# Fitting a minibinder to a Citrobacter phage tail protein

This site on a Citrobacter phage tail protein mixes greasy side chains, exposed backbone and charged loops. A binder must cover the nonpolar surface while supplying partners for any polar groups it takes out of water.

Target sequence: MKDFKYFTSYLPDGDRLLELMQHFYPEQEFQNEIDSRVFGGIQFLQSAAGEDWYLSLIQFEAETVKIQYNESGIVTAMTNDASGLWPFGCSVVELPVSAVPENARADGKWQYHEGVISPVAA

Starting minibinder, 68 residues: SRRRLRRAFRDAAGRTPSNSRELKRAYRRGEHEFTFIDPRGRRSWVSYSPETLEQTLAVVERFERFLQ

Folding the sequences together gives this model.
């Protein structure tokens, strides 16, 4: 189960951009001349460990629930499809469906800590 | 070409909701929990906090302007 911690904005260098493009378009030949600043409008996130979000989100299992949570552990988004998330300032973890309470919502009343989704104490 | 590169990064950016219409519709209706069909035809579901929904919409709109 993947847990990607604390994403922030960054500008990938040419090698990282080439890696991203080769991953999504493996049949294309690309040059290591692409300046990420030229792409304007396209934004990038990396985890605290330097893991790129576009490469991270494809590593999740299809069957899991993806939980976005903030620095306080409050659940800020939940989905079966991580491609709908933009986790700026947040972390994203995947859990088996059985580990997620059926009534859990991203409504400020649920928190994540070390594998457990639980109600926020009143 | 530039358009092909833009498309590649839009796909990599997890274009979901790549159907910004569905996200915008949910926002206008005050819906923070909804389902949508992804580009491959699969049913996806999502629950956003209100702040996360707004931040996600802003990013999607920025990508849309770039890809035009």
């Amino acid at each position: 189960m993947k847990d990607f911690k604390y994403f922030t904005s960054y500008l990938p260098d040419g090698d990282r951009l080439l890696e991203l493009m080769q991953h999504f378009y493996p049949e294309q030949e690309f040059q290591n001349e692409i300046d990420s600043r030229v792409f304007g409008g396209i934004q990038f996130l990396q985890s605290a460990a330097g893991e790129d979000w576009y490469l991270s989100l494809i590593q999740f299992e299809a069957e899991t629930v993806k939980i976005q949570y903030n620095e306080s552990g409050i659940v800020t988004a939940m989905t079966n499809d991580a491609s709908g998330l933009w986790p700026f300032g947040c972390s994203v973890v995947e859990l088996p469906v059985s580990a997620v309470p059926e009534n859990a919502r991203a409504d400020g009343k649920w928190q994540y800590h070390e594998g457990v989704i639980s109600p926020v104490a009143a | 070409s530039r358009r092909r590169l833009r498309r590649a990064f839009r796909d990599a950016a997890g274009r979901t909701p790549s159907n910004s219409r569905e996200l915008k519709r949910a926002y206008r209706r005050g819906e923070h929990e909804f389902t949508f069909i992804d580009p491959r035809g699969r049913r996806s579901w999502v629950s956003y906090s209100p702040e996360t929904l707004e931040q996600t919409l802003a990013v999607v709109e920025r990508f849309e302007r770039f890809l035009q």

None of these binders was made or assayed, and all structures and outcomes are computed. Each variant is compared with the baseline, the best design so far. Swaps always name binder residues.

## The second helix and the strands

Problem: What does N19F, in the binder's second helix, do?

Solution: Computed binding goes up sharply. N19 has no steady partner, whereas F19 rests against target G84. Glycine has no side chain, so it plausibly leaves a flat patch of backbone for the ring to cover. Although binder L5 loses target F39 and binder F9 loses target F44, N19F joins the baseline.

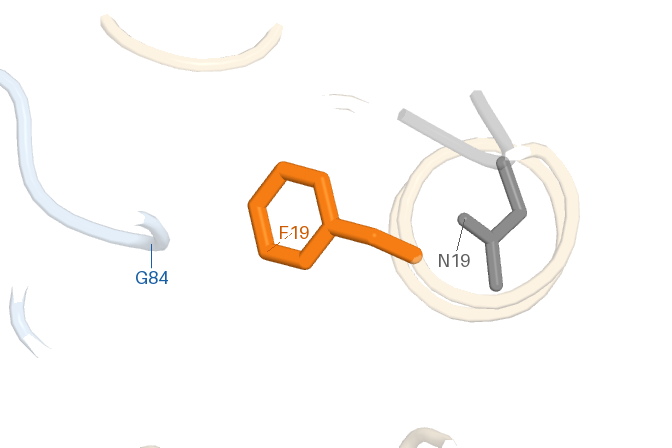
N19F beside target G84, with the old side chain gray, the new one orange and the target blue. Dashes in these pictures mark polar contacts in a single prediction; the description keeps to bonds found in a majority of the models.

Problem: How does P39A+R43E, in the second strand and the loop before it, fare?

Solution: The prediction is about level, so the baseline stays. Neither proline nor alanine at 39 holds a steady contact, and position 43 only grazes target N80 with either charge. Both seem too peripheral to matter much.

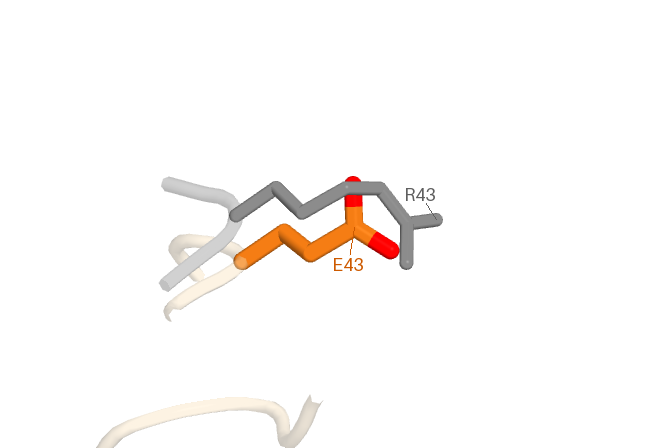
R43E, with no target residue near enough to draw.

Problem: What follows from S47D, in the second strand?

Solution: Computed binding hardly moves, and the swap is dropped. Like serine, aspartate pairs its backbone with that of target M78 and hydrogen-bonds to the backbone of target A106. Binder E33 loses its salt bridge to target R105 at no evident net cost.

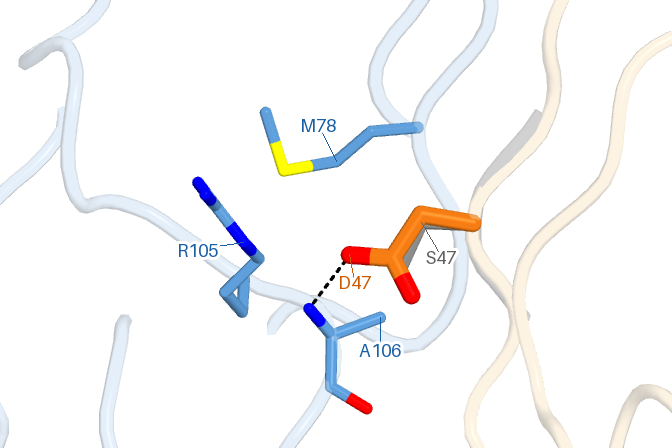
S47D with target M78, R105 and A106.

## The first helix

Problem: How does R6V+F9K, in the first helix, compare?

Solution: It roughly ties in the prediction and is not kept. V6 reaches target I42, where R6 has no steady contact. F9 lies against target Y25, F39 and I42, while K9 touches I42 and Y54, perhaps through its hydrocarbon stem. A gain from one swap could mask a loss from the other.

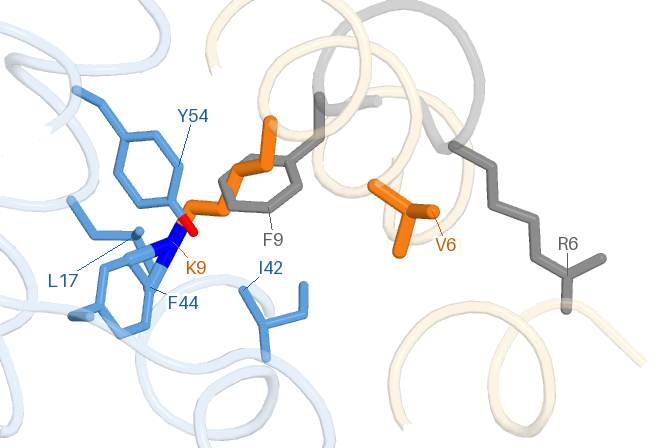
R6V+F9K with target L17, I42, F44 and Y54, the old binder laid onto the new pose.

Problem: And F9L+G14T, in that helix and the following loop?

Solution: The predicted effect is neutral, leaving the baseline in place. Leucine gives up target Y25 but still meets F39 and I42, so a smaller hydrophobe appears adequate. Binder G14 brushes target S83, and T14 finds no lasting partner.

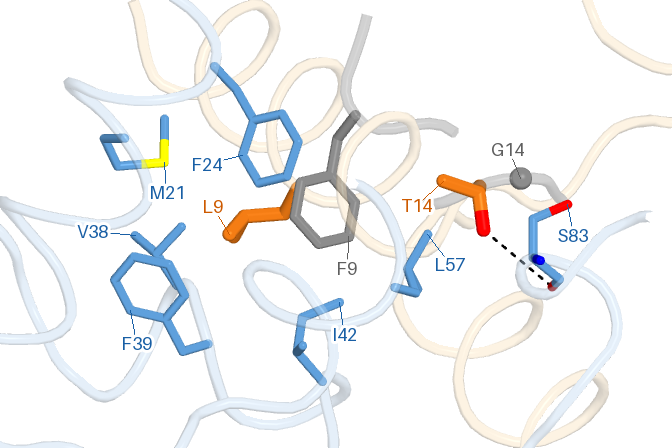
F9L+G14T with target residues including F39, I42 and S83.

## The strands and the third helix

Problem: What comes of D38H+T52Q, in the first strand and third helix?

Solution: The modelled interface is about as good as before, and neither swap is retained. H38 removes a negative charge near target D81 but only skims D81 and S83. Q52 trades threonine's hydrogen bond to the target T76 backbone for bonds to target Q68 and the W86 backbone, possibly an even exchange.

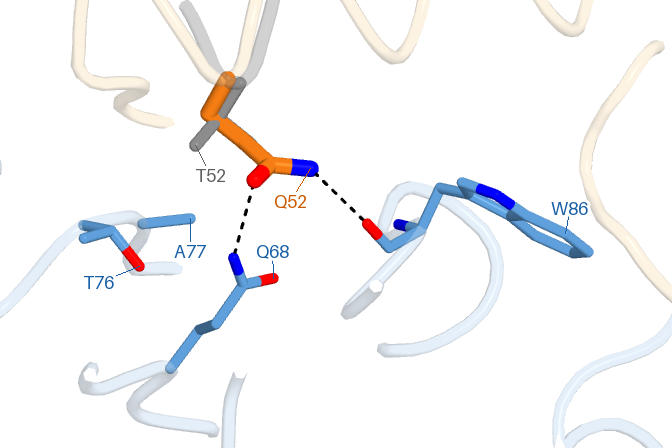
T52Q with target Q68, T76, A77 and W86.

Problem: What does F36K+W45S, one swap in each strand, do?

Solution: Computed binding goes down steeply, and the variant is discarded. W45 spreads over target V65, M78, T79 and N80, with backbone hydrogen bonds to the last two. Serine keeps only the bond to T79, and binder S44 loses target D81.

Where F36 simply touches target D81, K36 forms a salt bridge with it, bonds to target S83 and meets G84. Losing the broad tryptophan ring probably outweighs these additions, though the swaps are not separated.

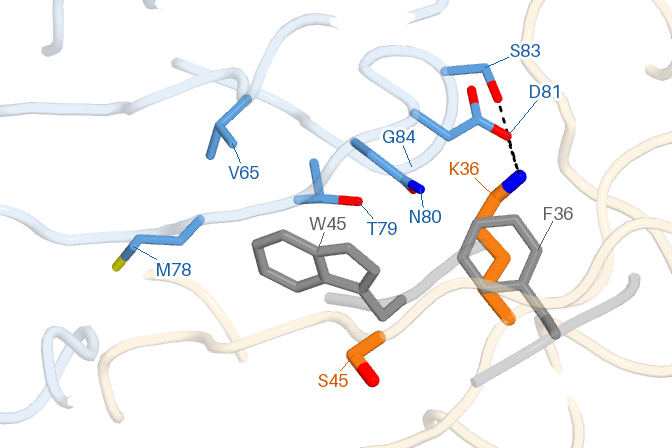
F36K+W45S with target V65, M78, T79, N80, D81, S83 and G84.

Problem: How does R62A+F66A, in the third helix, turn out?

Solution: Predicted binding holds about steady, and the baseline stands. R62 leans on target Q43, which A62 scarcely reaches. F66 spans target V38 through I42, while A66 meets only G41. New contacts from the binder's first helix to target L20, Y25 and G40 may compensate.

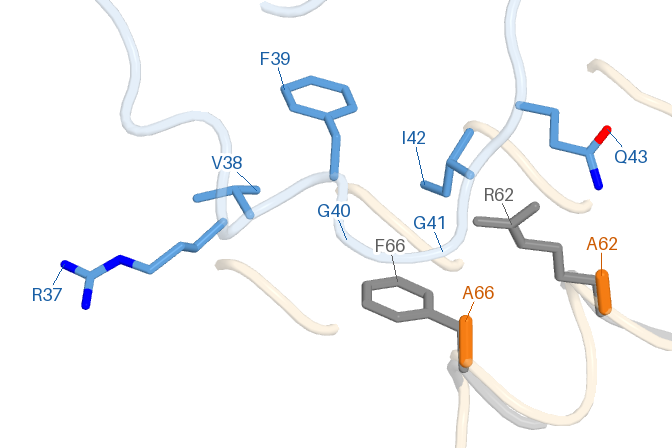
R62A+F66A with the target stretch from R37 to Q43.

Problem: What happens when D38R reverses a charge in the first strand?

Solution: Computed binding is essentially unchanged, so D38 stays. Arginine replaces a like-charge approach to target D81 with a salt bridge and close contact. The contacts do not explain the tie, although salt bridges exposed to water often contribute little.

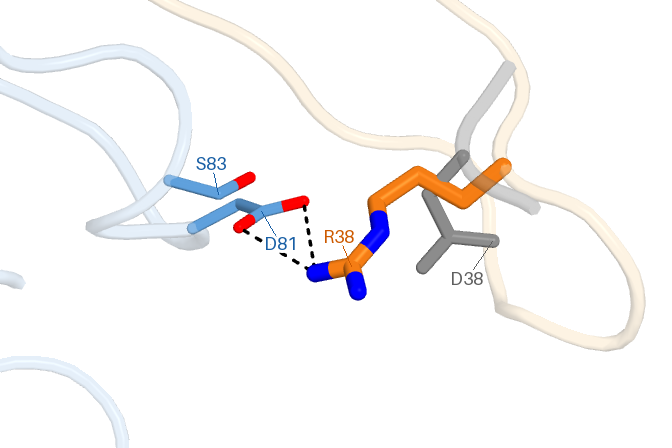
D38R with target D81 and S83.

Problem: What about R62K, in the third helix?

Solution: It draws level in the prediction and is set aside. Lysine lies against target Q43 as arginine does, consistent with one long, positive side chain standing in for another.

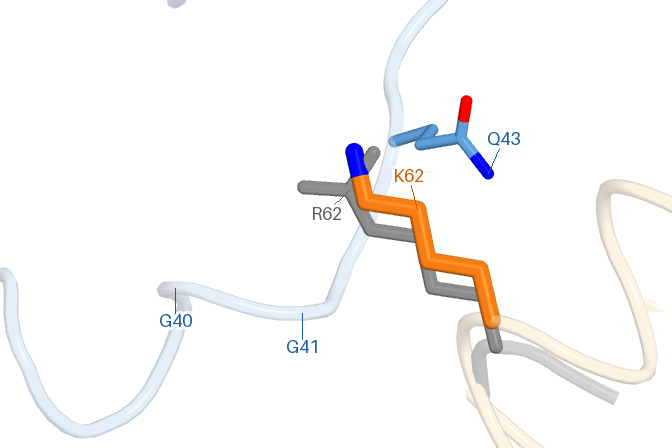
R62K with target G40, G41 and Q43.

## Around the first helix and first strand

Problem: How does R15F+F36Y, in the loop after the first helix and in the first strand, fare?

Solution: The modelled interface improves, and both swaps enter the baseline. R15 only grazes target Y54 and W86, whereas F15 settles against W86. Y36 preserves the ring contact with target D81 and adds a hydrogen bond to it, while binder S44 loses that partner. Either the aromatic pairing or the new hydroxyl could be responsible, as could added first-helix contacts with target L20, Y25 and I42.

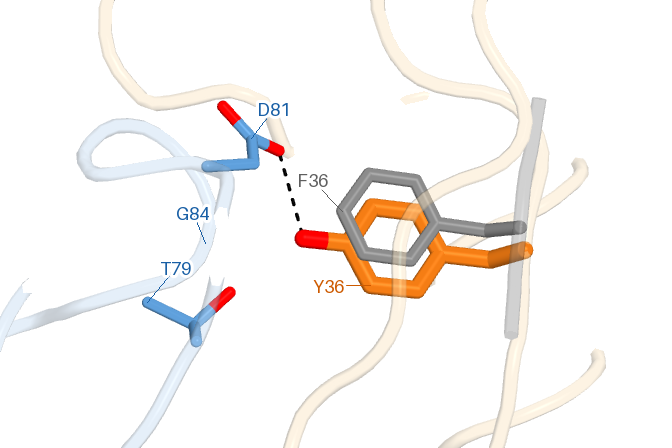
F36Y with target T79, D81 and G84.

Problem: What is the effect of F9M, in the first helix?

Solution: The predicted effect is negligible, and F9 remains. Methionine holds on to target F24, I42 and Y54 but lets go of L20 and F39. This greasy patch apparently does not require an aromatic partner.

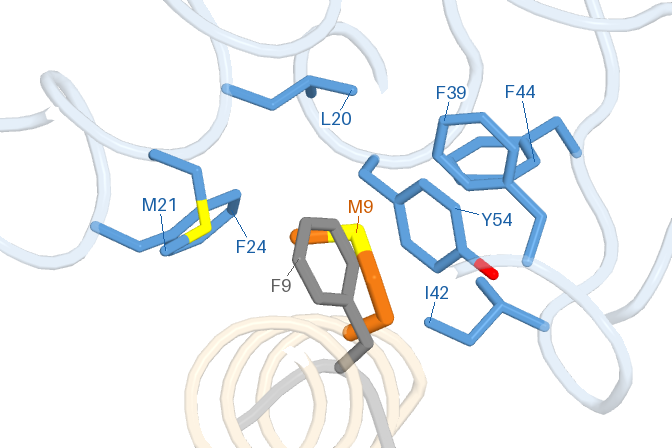
F9M with target residues including L20, F24, F39, I42 and Y54.

## The strands and their connecting loop

Problem: Where does E33N+S47Q, one swap in each strand, land?

Solution: It is predicted to match the baseline and is not adopted. N33 forfeits the salt bridge to target R105. Q47 maintains serine's hydrogen bonds and also lies along target M78 and R105. The changes may cancel, or each may be small.

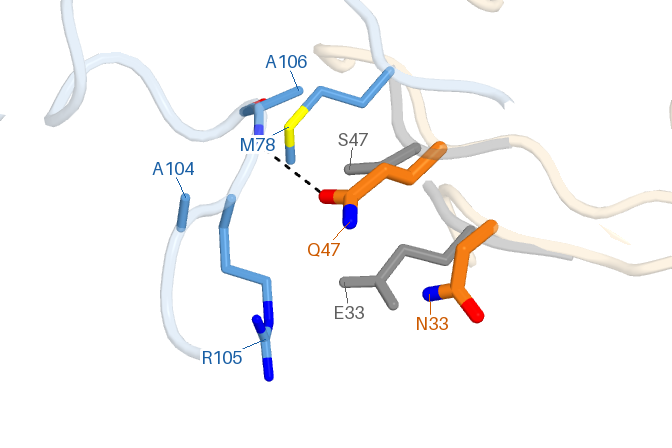
E33N+S47Q with target M78, A104, R105 and A106.

Problem: What does S47V do alone in the second strand?

Solution: Computed binding stays much the same, so S47 remains. Valine touches target M78 and R105 but lacks the hydrogen bond to A106. Serine, aspartate, glutamine and valine all pair backbones with target M78, which may explain this position's tolerance.

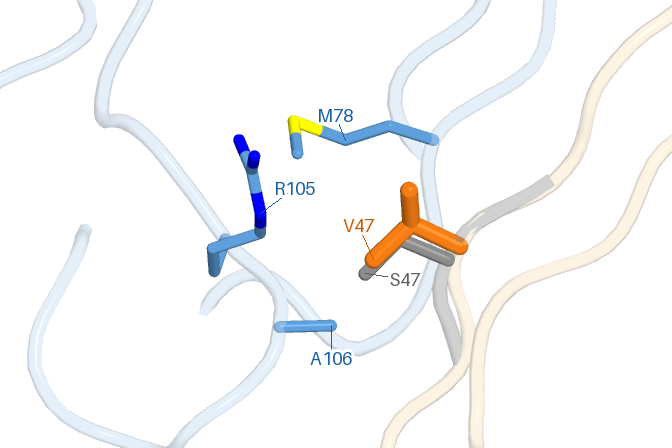
S47V with target M78, R105 and A106.

Problem: How does W45T+V46L, in the same strand, compare?

Solution: It comes out behind in the prediction and is rejected. L46 keeps valine's contact with target T79 and adds G84, but T45 retains only a backbone hydrogen bond to T79. Binder R42 and T52 also lose bonds to the target backbone. Threonine generally suits strands, so the missing tryptophan surface is again the likely cause, though it is not isolated.

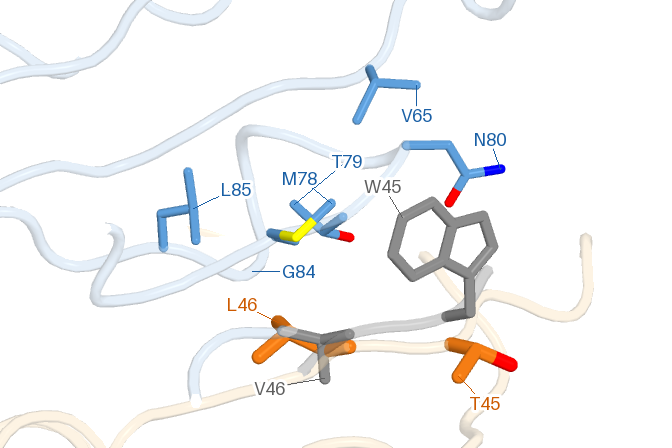
W45T+V46L with target V65, M78, T79, N80, G84 and L85.

Problem: What follows from P39S, in the loop between the strands?

Solution: It is expected neither to help nor to hurt, and proline stays. P39 sits at the fringe of target D81 and S83, and serine makes no steady contact, so there seems little to lose.

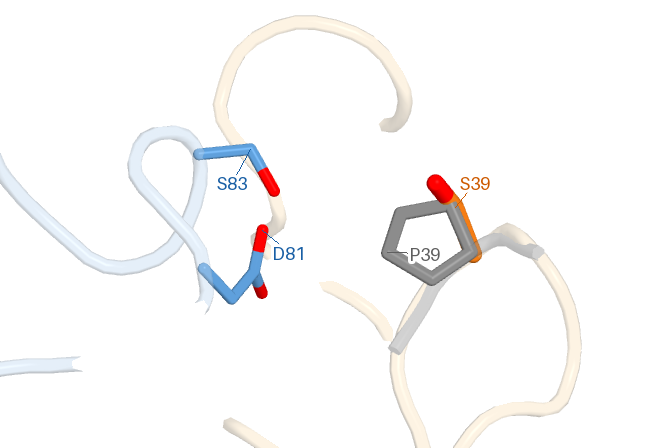
P39S with target D81 and S83.

## The first and third helices

Problem: What does R6V+F66L, one swap in each of these helices, do?

Solution: It comes out ahead in the prediction, and both swaps are kept. V6 stays against target I42 without arginine's hydrogen bond to the G40 backbone. L66 keeps target G41 and releases G40, while binder R62 gains a bond to the target G41 backbone.

Smaller hydrophobes may fit this target loop more comfortably, but the contacts do not clearly explain the gain. Neither swap can take sole credit, and the earlier pairs containing R6V or F66A are neutral.

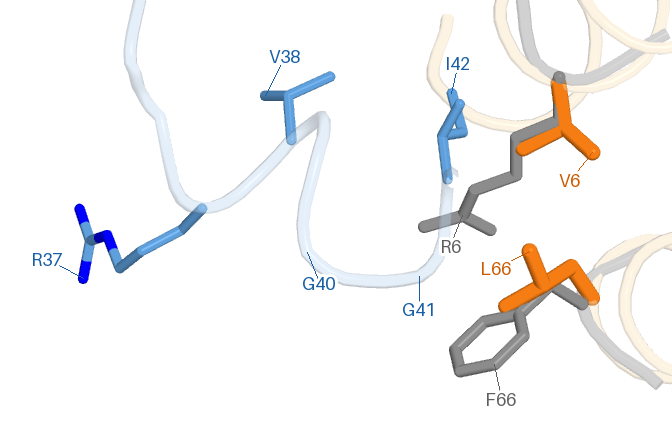
R6V+F66L with target R37, V38, G40, G41 and I42.

## The whole interface

The best design is R6V+R15F+N19F+F36Y+F66L, far ahead of the start in predicted binding and with a confidently modelled interface.

Final sequence: SRRRLVRAFRDAAGFTPSFSRELKRAYRRGEHEFTYIDPRGRRSWVSYSPETLEQTLAVVERFERLLQ

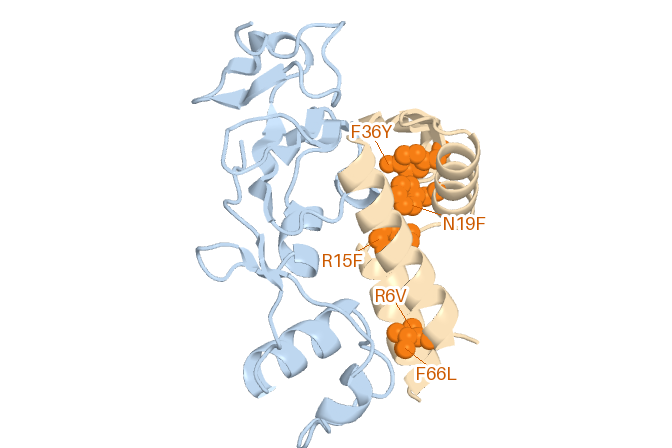
The final complex, with the target pale blue, the binder pale orange and side chains that differ from the start as orange spheres.

The predictions favor aromatic rings at two binder positions: F19 over target G84, the only gain traced to a single swap, and W45 across target V65 and M78 to N80. They also favor F15 together with Y36, which hydrogen-bonds to target D81, and V6 together with L66 beside target G41 and I42.

Binder L5, F9 and A12 cover the target's greasy patch, with leucine or methionine also acceptable at 9. Position 47 supplies backbone pairing and accepts varied side chains. Adjusting charge at 33, 38 or 43 brings no clear predicted benefit. The change to avoid is a small polar residue in place of W45, since both variants carrying one fall behind in the prediction despite new contacts elsewhere.